# Fitting a helical minibinder to an archaeal CRM domain

A lone tryptophan, flanked by lysines and arginines, marks one end of this site on an archaeal CRM domain-containing protein. Beside it runs a β-sheet with an exposed leucine and phenylalanine.

Target sequence: MLQQKEIQLGKKGITPEFIKDIENRLEKHRNITLKVGVLKSIRPEGKADVKKYADELVEKLGEKYTVKTLGFSIFLRKWRKARVPKE

Starting 94-residue minibinder: SLSIEELAQKILEAMKEGKDSVEEAKKKVAGLFEELKKLVEQSEENLDKAEEALDEILDEFAAEANKAPDEEMKKLGKVLLFVFEQMNKLFADS

This is the structural model for those sequences.
Amino acid sequence: MLQQKEIQLGKKGITPEFIKDIENRLEKHRNITLKVGVLKSIRPEGKADVKKYADELVEKLGEKYTVKTLGFSIFLRKWRKARVPKE
Amino acid sequence: SLSIEELAQKILEAMKEGKDSVEEAKKKVAGLFEELKKLVEQSEENLDKAEEALDEILDEFAAEANKAPDEEMKKLGKVLLFVFEQMNKLFADS
């Protein structure tokens, strides 16, 4: 049974294993958006904490990935080509 | 006829209507994605343009949705998930 579209960011935070899991999922299933739910106990500052996690994910994943945040969820997508930041 | 960038902007505006009606926003979004598909099928250049334009409007939409009151943000979230599904379909054969 495969849960291909959603994972949880938990108390261990953004570990190398977590990054590798994301990379594997989005390599195996190109053209999907992966939802990352942020466990309540690791976001005491709410959306500000979620933004910090989102920024760290993009930094560690690289230029082909984009992240969007809505509420306490982070949405990740790997693209065919690197996304150049725009102003 | 509308360009890819113009279609993306119409998708963004349709998504914003989700704060008032999720179902109407979804209907408009689905129709706009059908139009976008016709252009994307024409060339890899159009596919590249569509990816860039959609990524850009999603940034703008997310920024605005996060500022909305909680009840509106929940509705806008449902529309966002629908758009991700539309994008998955659009790019599935790429």
């Amino acid at each position: 049974m495969l849960q291909q579209k959603e994972i949880q960011l938990g108390k261990k935070g953004i570990t190398p294993e977590f990054i590798k899991d994301i990379e594997n999922r989005l390599e195996k299933h190109r053209n999907i958006t992966l939802k990352v739910g942020v466990l309540k106990s690791i976001r005491p500052e709410g959306k500000a904490d979620v933004k910090k996690y989102a920024d760290e994910l993009v930094e560690k994943l690289g230029e082909k990935y984009t992240v969007k945040t809505l509420g306490f969820s982070i949405f990740l997508r790997k693209w065919r080509k690197a996304r150049v930041p725009k102003e | 006829s509308l360009s890819i960038e113009e279609l993306a902007q119409k998708i963004l505006e349709a998504m914003k209507e989700g704060k008032d009606s999720v179902e109407e926003a979804k209907k408009k979004v689905a129709g706009l994605f059908e139009e976008l598909k016709k252009l994307v099928e024409q060339s890899e250049e159009n596919l590249d343009k569509a990816e860039e334009a959609l990524d850009e409007i999603l940034d703008e939409f997310a920024a605005e949705a996060n500022k909305a009151p909680d009840e509106e943000m929940k509705k806008l979230g449902k529309v966002l998930l629908f758009v991700f599904e539309q994008m998955n379909k659009l790019f599935a054969d790429s």

The binder uses helices 3 and 4. Acidic side chains on helix 3 meet target K68, W79, R80 and K81, while hydrophobic ones on helix 4 cover target L70 and F75. All the complexes are modelled, so structures and binding outcomes alike are computed rather than measured. Mutations always refer to the binder, and each variant is built from and compared with the best design so far.

## 1. L47Q + E51Y + A65Q

For this variant, the predicted affinity declines sharply. Beforehand, binder L47 rests on target R80, E51 touches target W79 and pairs with R80, and A65 grazes target L70. The mutant has no reliable pose, so I can only suspect that disturbing helix 3 near the tryptophan loop is costly.

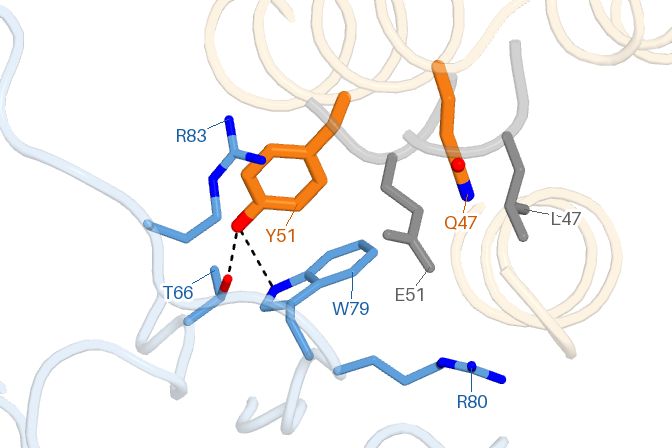
E51Y and L47Q, with old side chains in gray, new ones in orange, and target T66, W79, R80 and R83 in blue. Only one of the repeated predictions is pictured each time, with dashes for its possible hydrogen bonds; some don't hold up in repeat predictions, and the text doesn't count them.

## 2. D48G + E56K + M73E

My guess from the model is that D48G + E56K + M73E strengthens binding. On helix 4, M73 lay against target L70 and G71; glutamate keeps the L70 contact and adds a salt bridge to target K47. The helix 3 mutations give up bridges to target R80, K81 and K86, so the source of the net gain is unclear. All three carry forward.

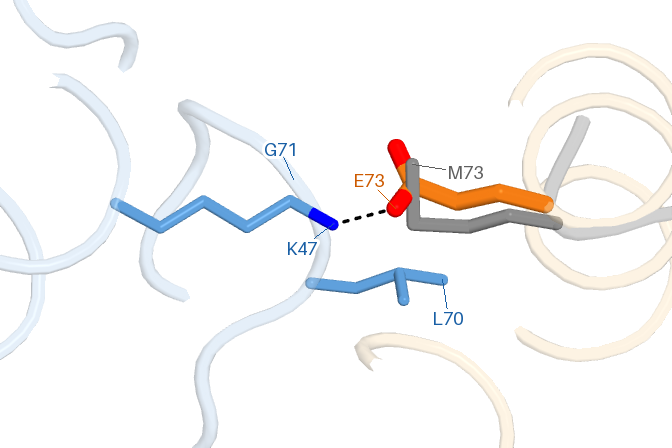
M73E beside target K47, L70 and G71.

## 3. L81E + N88D

Predicted binding with L81E + N88D improves. Binder E81 still touches target F75, as leucine did, and now pairs with target K35. Binder D88 turns a hydrogen bond to target R77 into a salt bridge, pairs with target K5 and hydrogen-bonds to T33. Extra negative charge on helix 4 seems to suit this basic surface, and both mutations are kept.

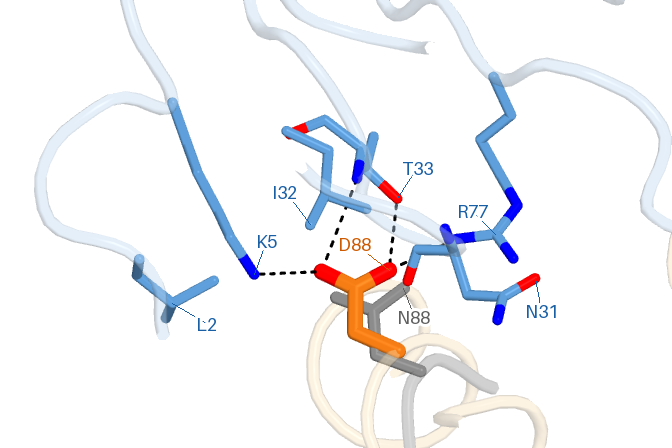
N88D among target K5, N31, I32, T33 and R77.

## 4. E51D + D55E + E81L

Here the computed affinity falls steeply. Binder D51 loses glutamate's hydrogen bond to the target R80 backbone, E55 leaves target W79, and both pair with target R83. Binder L81 cannot bridge to target K35. The pose shifts, suggesting that side-chain length matters on helix 3 even when charge is conserved.

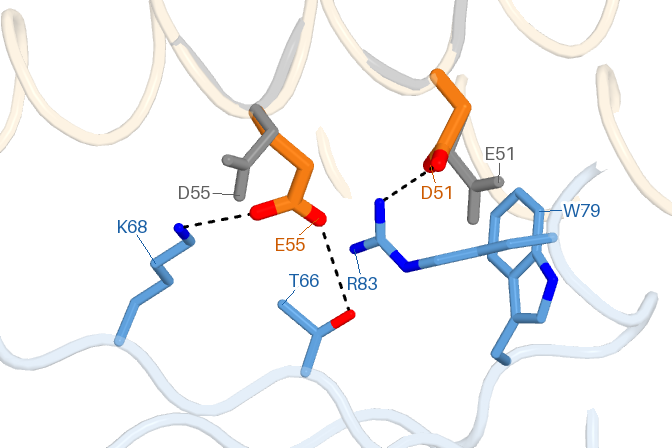
E51D and D55E near target K68, W79 and R83, with the old binder laid onto the new pose.

## 5. D55Y + E81Y + E85V

I expect D55Y + E81Y + E85V to weaken binding greatly. Binder D55 and E81 had paired with target K68 and K35, respectively, and binder E85 touched target L2. No trustworthy pose emerges. Removing so much negative charge opposite a basic site is a plausible cause, as is the added bulk.

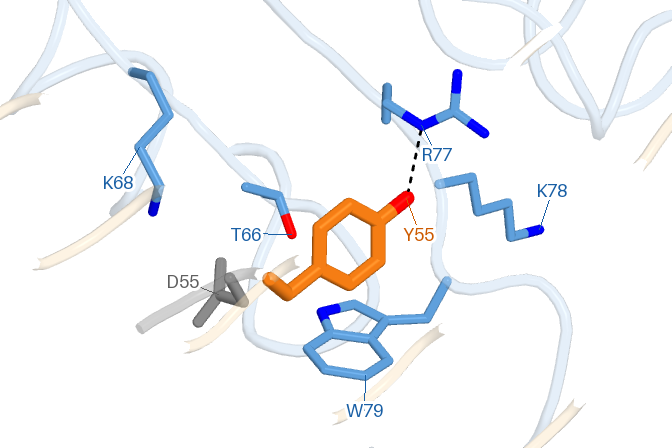
D55Y with target T66, K68, R77, K78 and W79.

## 6. A65L + E81D

Modelled binding with A65L + E81D worsens markedly. Binder D81 retains the bridge to target K35 but no longer reaches F75. Binder L65 sits on target L70 as alanine did, while binder N66 and E73 lose their packing there. The larger residue may crowd its neighbours.

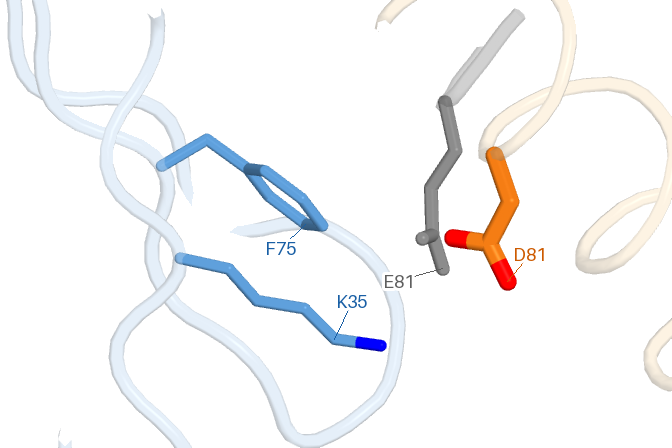
E81D next to target K35 and F75.

## 7. N66W + L80Q + E81Q

For this variant, the predicted affinity drops a long way, and the pose is uncertain. Binder N66 had hydrogen-bonded to the backbone of target T69 and G71, L80 covered target L70 and F75, and E81 paired with target K35. Tryptophan probably cannot reproduce that backbone fit, and glutamine is a polar cover for a hydrophobic patch.

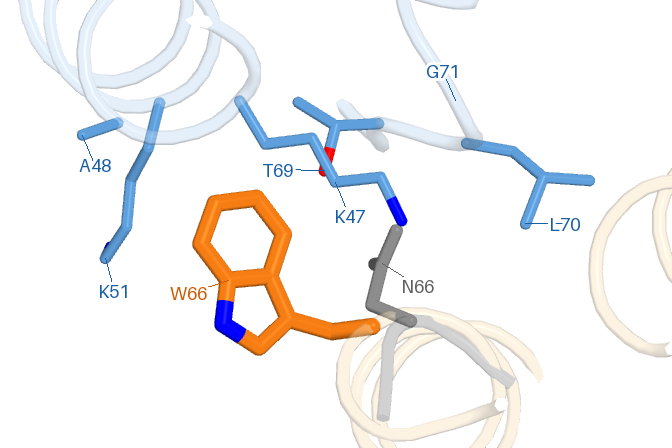
N66W near target K47, T69, L70 and G71.

## 8. N66Y + F91Q

My reading of the prediction is that N66Y + F91Q weakens binding severely. Binder Y66 leans on target K47 without asparagine's hydrogen bonds. Binder Q91 only grazes target N31 and R80, which F91 had bonded through its backbone. The pose moves, perhaps because both ends of the interface loosen together.

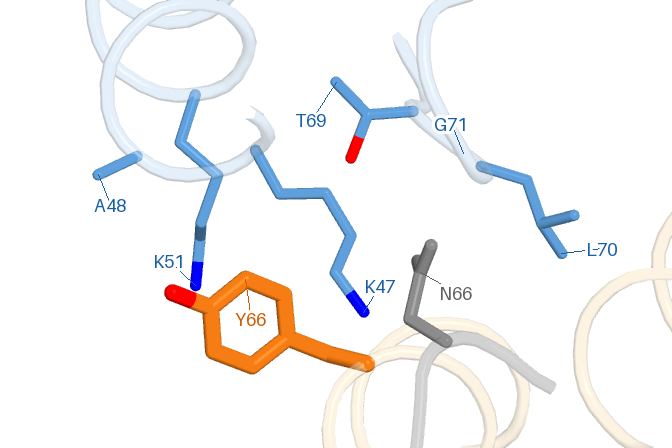
N66Y alongside target K47, T69, L70 and G71.

## 9. E51K + F84Y + F91Y

Computed binding with this trio becomes far worse. Binder K51 stays on target W79 but loses R80. Binder Y84 keeps phenylalanine's contacts, and Y91 trades backbone hydrogen bonds for packing on target R77. I suspect the charge reversal most, since it puts lysine beside a positive loop.

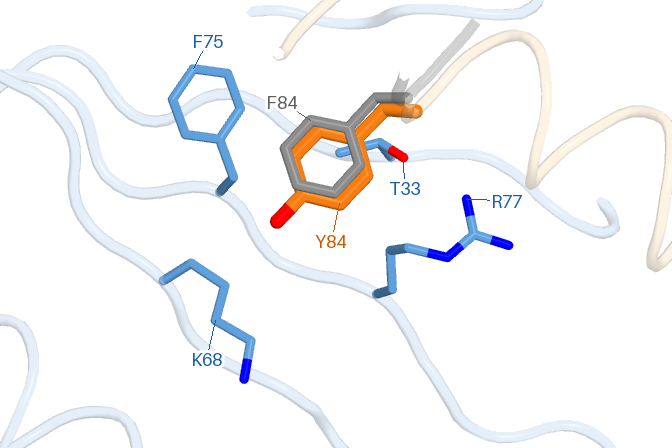
F84Y against target T33, K68, F75 and R77.

## 10. G77W + L80V + M87E

With these helix 4 mutations, the modelled affinity declines heavily. Binder W77 presses on target L70, which glycine hardly reached, while the shorter V80 loses target F75. Binder E87 replaces packing on target R77 with a salt bridge. That apparently cannot offset a poorer fit over the hydrophobic patch.

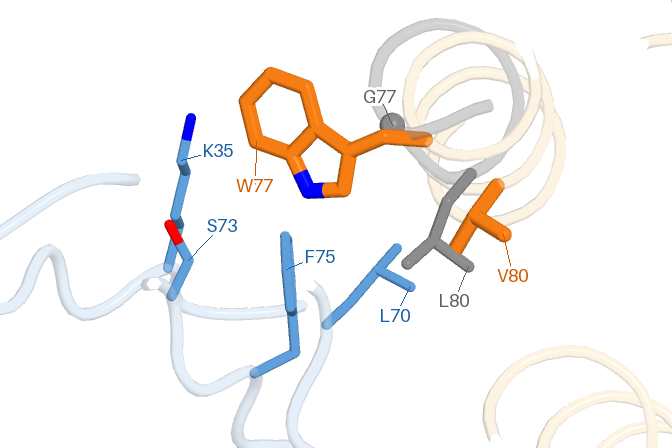
G77W and L80V with target K35, L70, S73 and F75.

## 11. E44Y + L47Y + E73D

I expect E44Y + L47Y + E73D to weaken binding substantially. Both tyrosines gain packing on target K81. Binder D73 keeps the bridge to target K47 but loses L70, as does binder A65. Thinner coverage of that leucine may contribute, though the contacts don't explain so large a drop.

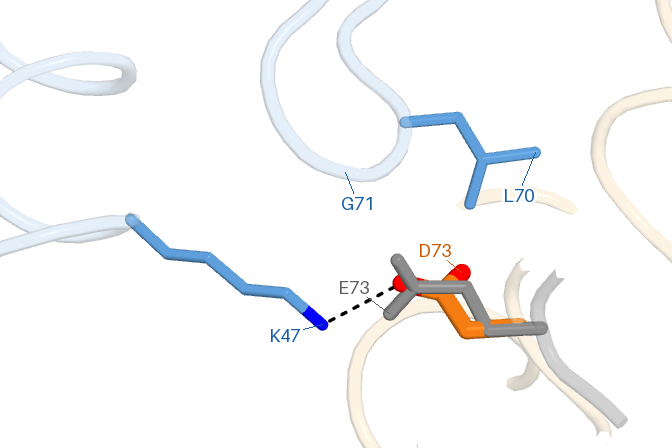
E73D beside target K47, L70 and G71.

## 12. L47A + G48D + L80F

Predicted binding with L47A + G48D + L80F improves. Binder A47 largely withdraws from target R80, while the restored D48 pairs with target R80 and K81 again. Binder F80 covers target L70 and F75 with a broader surface than leucine, and binder F61 now reaches L70 too. Either charge pairing or fuller packing could be responsible. All three carry forward.

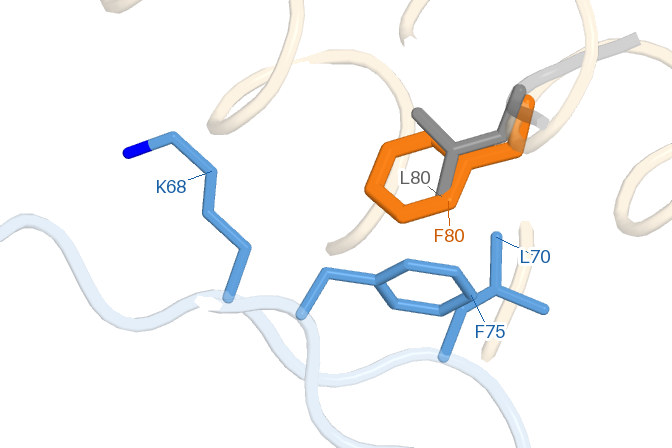
L80F against target K68, L70 and F75.

## 13. E81F + D88N

For the E81F + D88N variant, the computed affinity declines. Binder F81 swaps its salt bridge for packing on target T33, K35 and F75. Binder N88 bonds to the target N31 backbone, giving up T33 and the bridge to R77. The new neutral contacts seem a poor exchange for the charged ones.

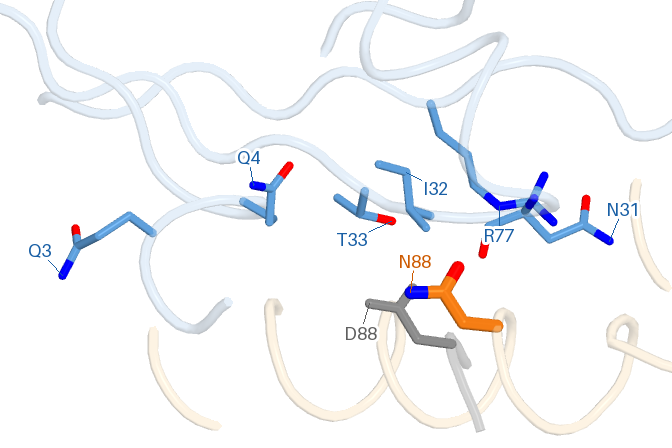
D88N among target N31, I32, T33 and R77.

## 14. E52Q + F84K + D88E

My guess from the model is that this set leaves binding about unchanged. Binder Q52 loses the bridge to target R83, and K84 keeps only target T33 from the ring's contacts. Binder E88 pairs with target K5 instead of R77, which binder E51 picks up. This reshuffling may offset the losses, but the variant is not kept.

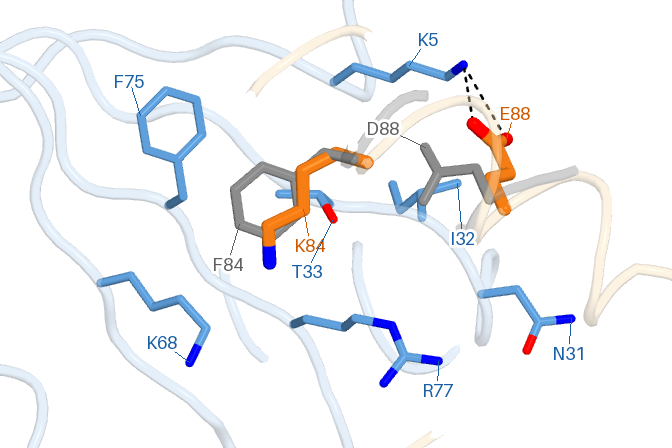
D88E and F84K with target K5, I32, T33, F75 and R77.

## 15. F80W + E81A + E85D

Modelled binding with F80W + E81A + E85D holds. Binder W80 still covers target L70 and F75 and adds K68, while position 85 remains peripheral. Binder A81 makes no lasting contact, so the bridge to target K35 looks dispensable, at least alongside the larger ring. The best design so far stays.

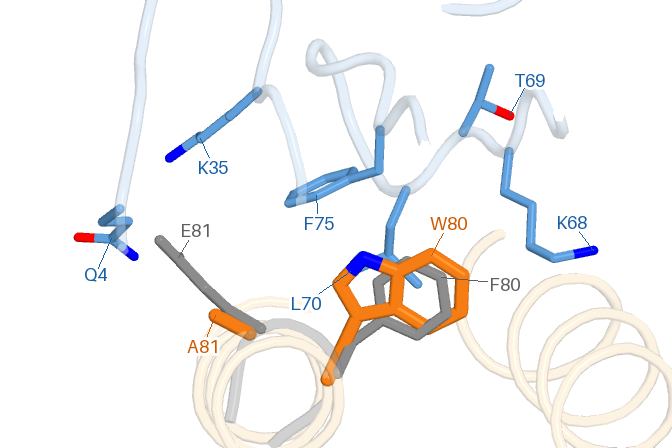
F80W and E81A near target Q4, K35, K68, L70 and F75.

## 16. E52P + F84Y

For E52P + F84Y, the predicted affinity holds steady, and neither is adopted. Binder Y84 keeps target T33, F75 and R77 but loses K68. Binder P52 gives up the bridge to target R83, which suggests that pairing matters little. Proline usually strains a helix, yet no net penalty shows here.

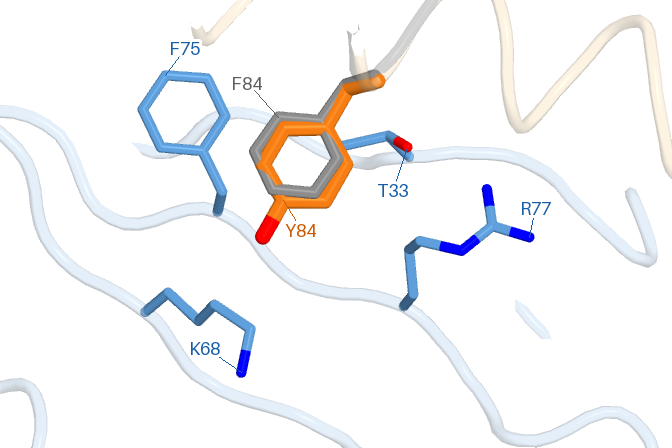
F84Y beside target T33, K68, F75 and R77.

## 17. D55M + F84H

I expect D55M + F84H to leave binding much the same. Binder M55 replaces the salt bridge to target K68 with packing along T66 and K68, and stays on W79. The smaller binder H84 retains only target T33 and F75. Added packing may balance the losses; neither mutation is kept.

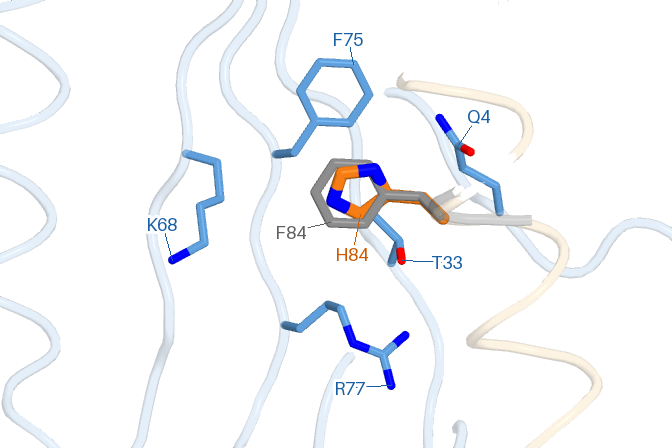
F84H with target Q4, T33, K68, F75 and R77.

## 18. E52R + D59Q + E73M

Computed binding with these mutations stays level, so they are left behind. Salt bridges to target R83, K68 and K47 disappear. In their place, binder R52 lies on target W79, Q59 on target K68, and M73 on target K47 and G71. Packing can apparently stand in for these charge pairs.

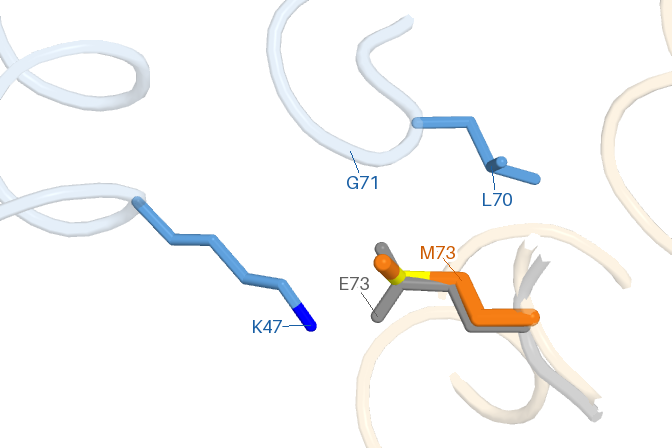
E73M next to target K47, L70 and G71.

## 19. E85G + M87Q

For the E85G + M87Q variant, the modelled affinity is essentially unchanged. Binder position 85 only brushes target Q4 either way, and Q87 lies against target R77 as methionine did. A similarly long side chain seems sufficient there. Neither mutation carries forward.

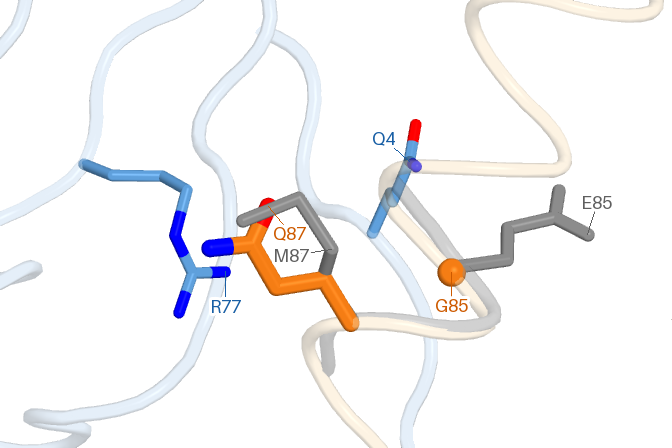
M87Q and E85G near target Q4 and R77.

## The resulting design

The best design overall is variant 12, which is predicted to bind far better than the start. It carries L47A + E56K + M73E + L80F + L81E + N88D, with position 48 back at its original aspartate.

Final sequence: SLSIEELAQKILEAMKEGKDSVEEAKKKVAGLFEELKKLVEQSEENADKAEEALDKILDEFAAEANKAPDEEEKKLGKVFEFVFEQMDKLFADS

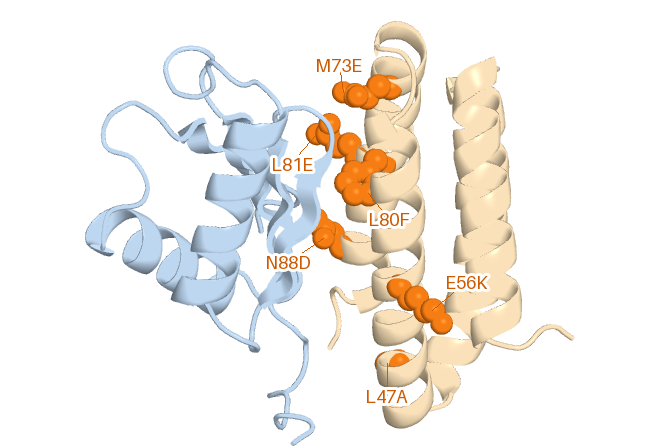
The final complex, with the target in pale blue, the binder in pale orange, and side chains that differ from the start as orange spheres.

## What this target wants

The predictions favor a hydrophobic centre with an acidic rim. Every variant combines mutations, so the preferences at single positions are inferences.

At the centre, binder position 80 suits a large hydrophobic residue spanning target L70 and F75, supported by binder F61 and a small A65. Phenylalanine and tryptophan both fit, whereas valine and glutamine appear only in variants predicted to bind much more weakly. Binder F84 touches much of the sheet but is surprisingly replaceable.

The polar positions that look most demanding are binder E51, reaching the target R80 backbone, and binder N66, bonding to the backbone of target T69 and G71. Every variant that changes either fares far worse. An acid is also favored at binder 88, near target K5 and R77. The acids at binder 52, 55, 59, 73 and 81 can each be lost in some combinations without a predicted cost, and positions 85 and 87 allow some freedom.

To follow the predictions, keep binder E51, N66, an aromatic at 80 and an acid at 88. Avoid bulk at 65, 66 and 77, and avoid stripping several acids from helix 4 at once.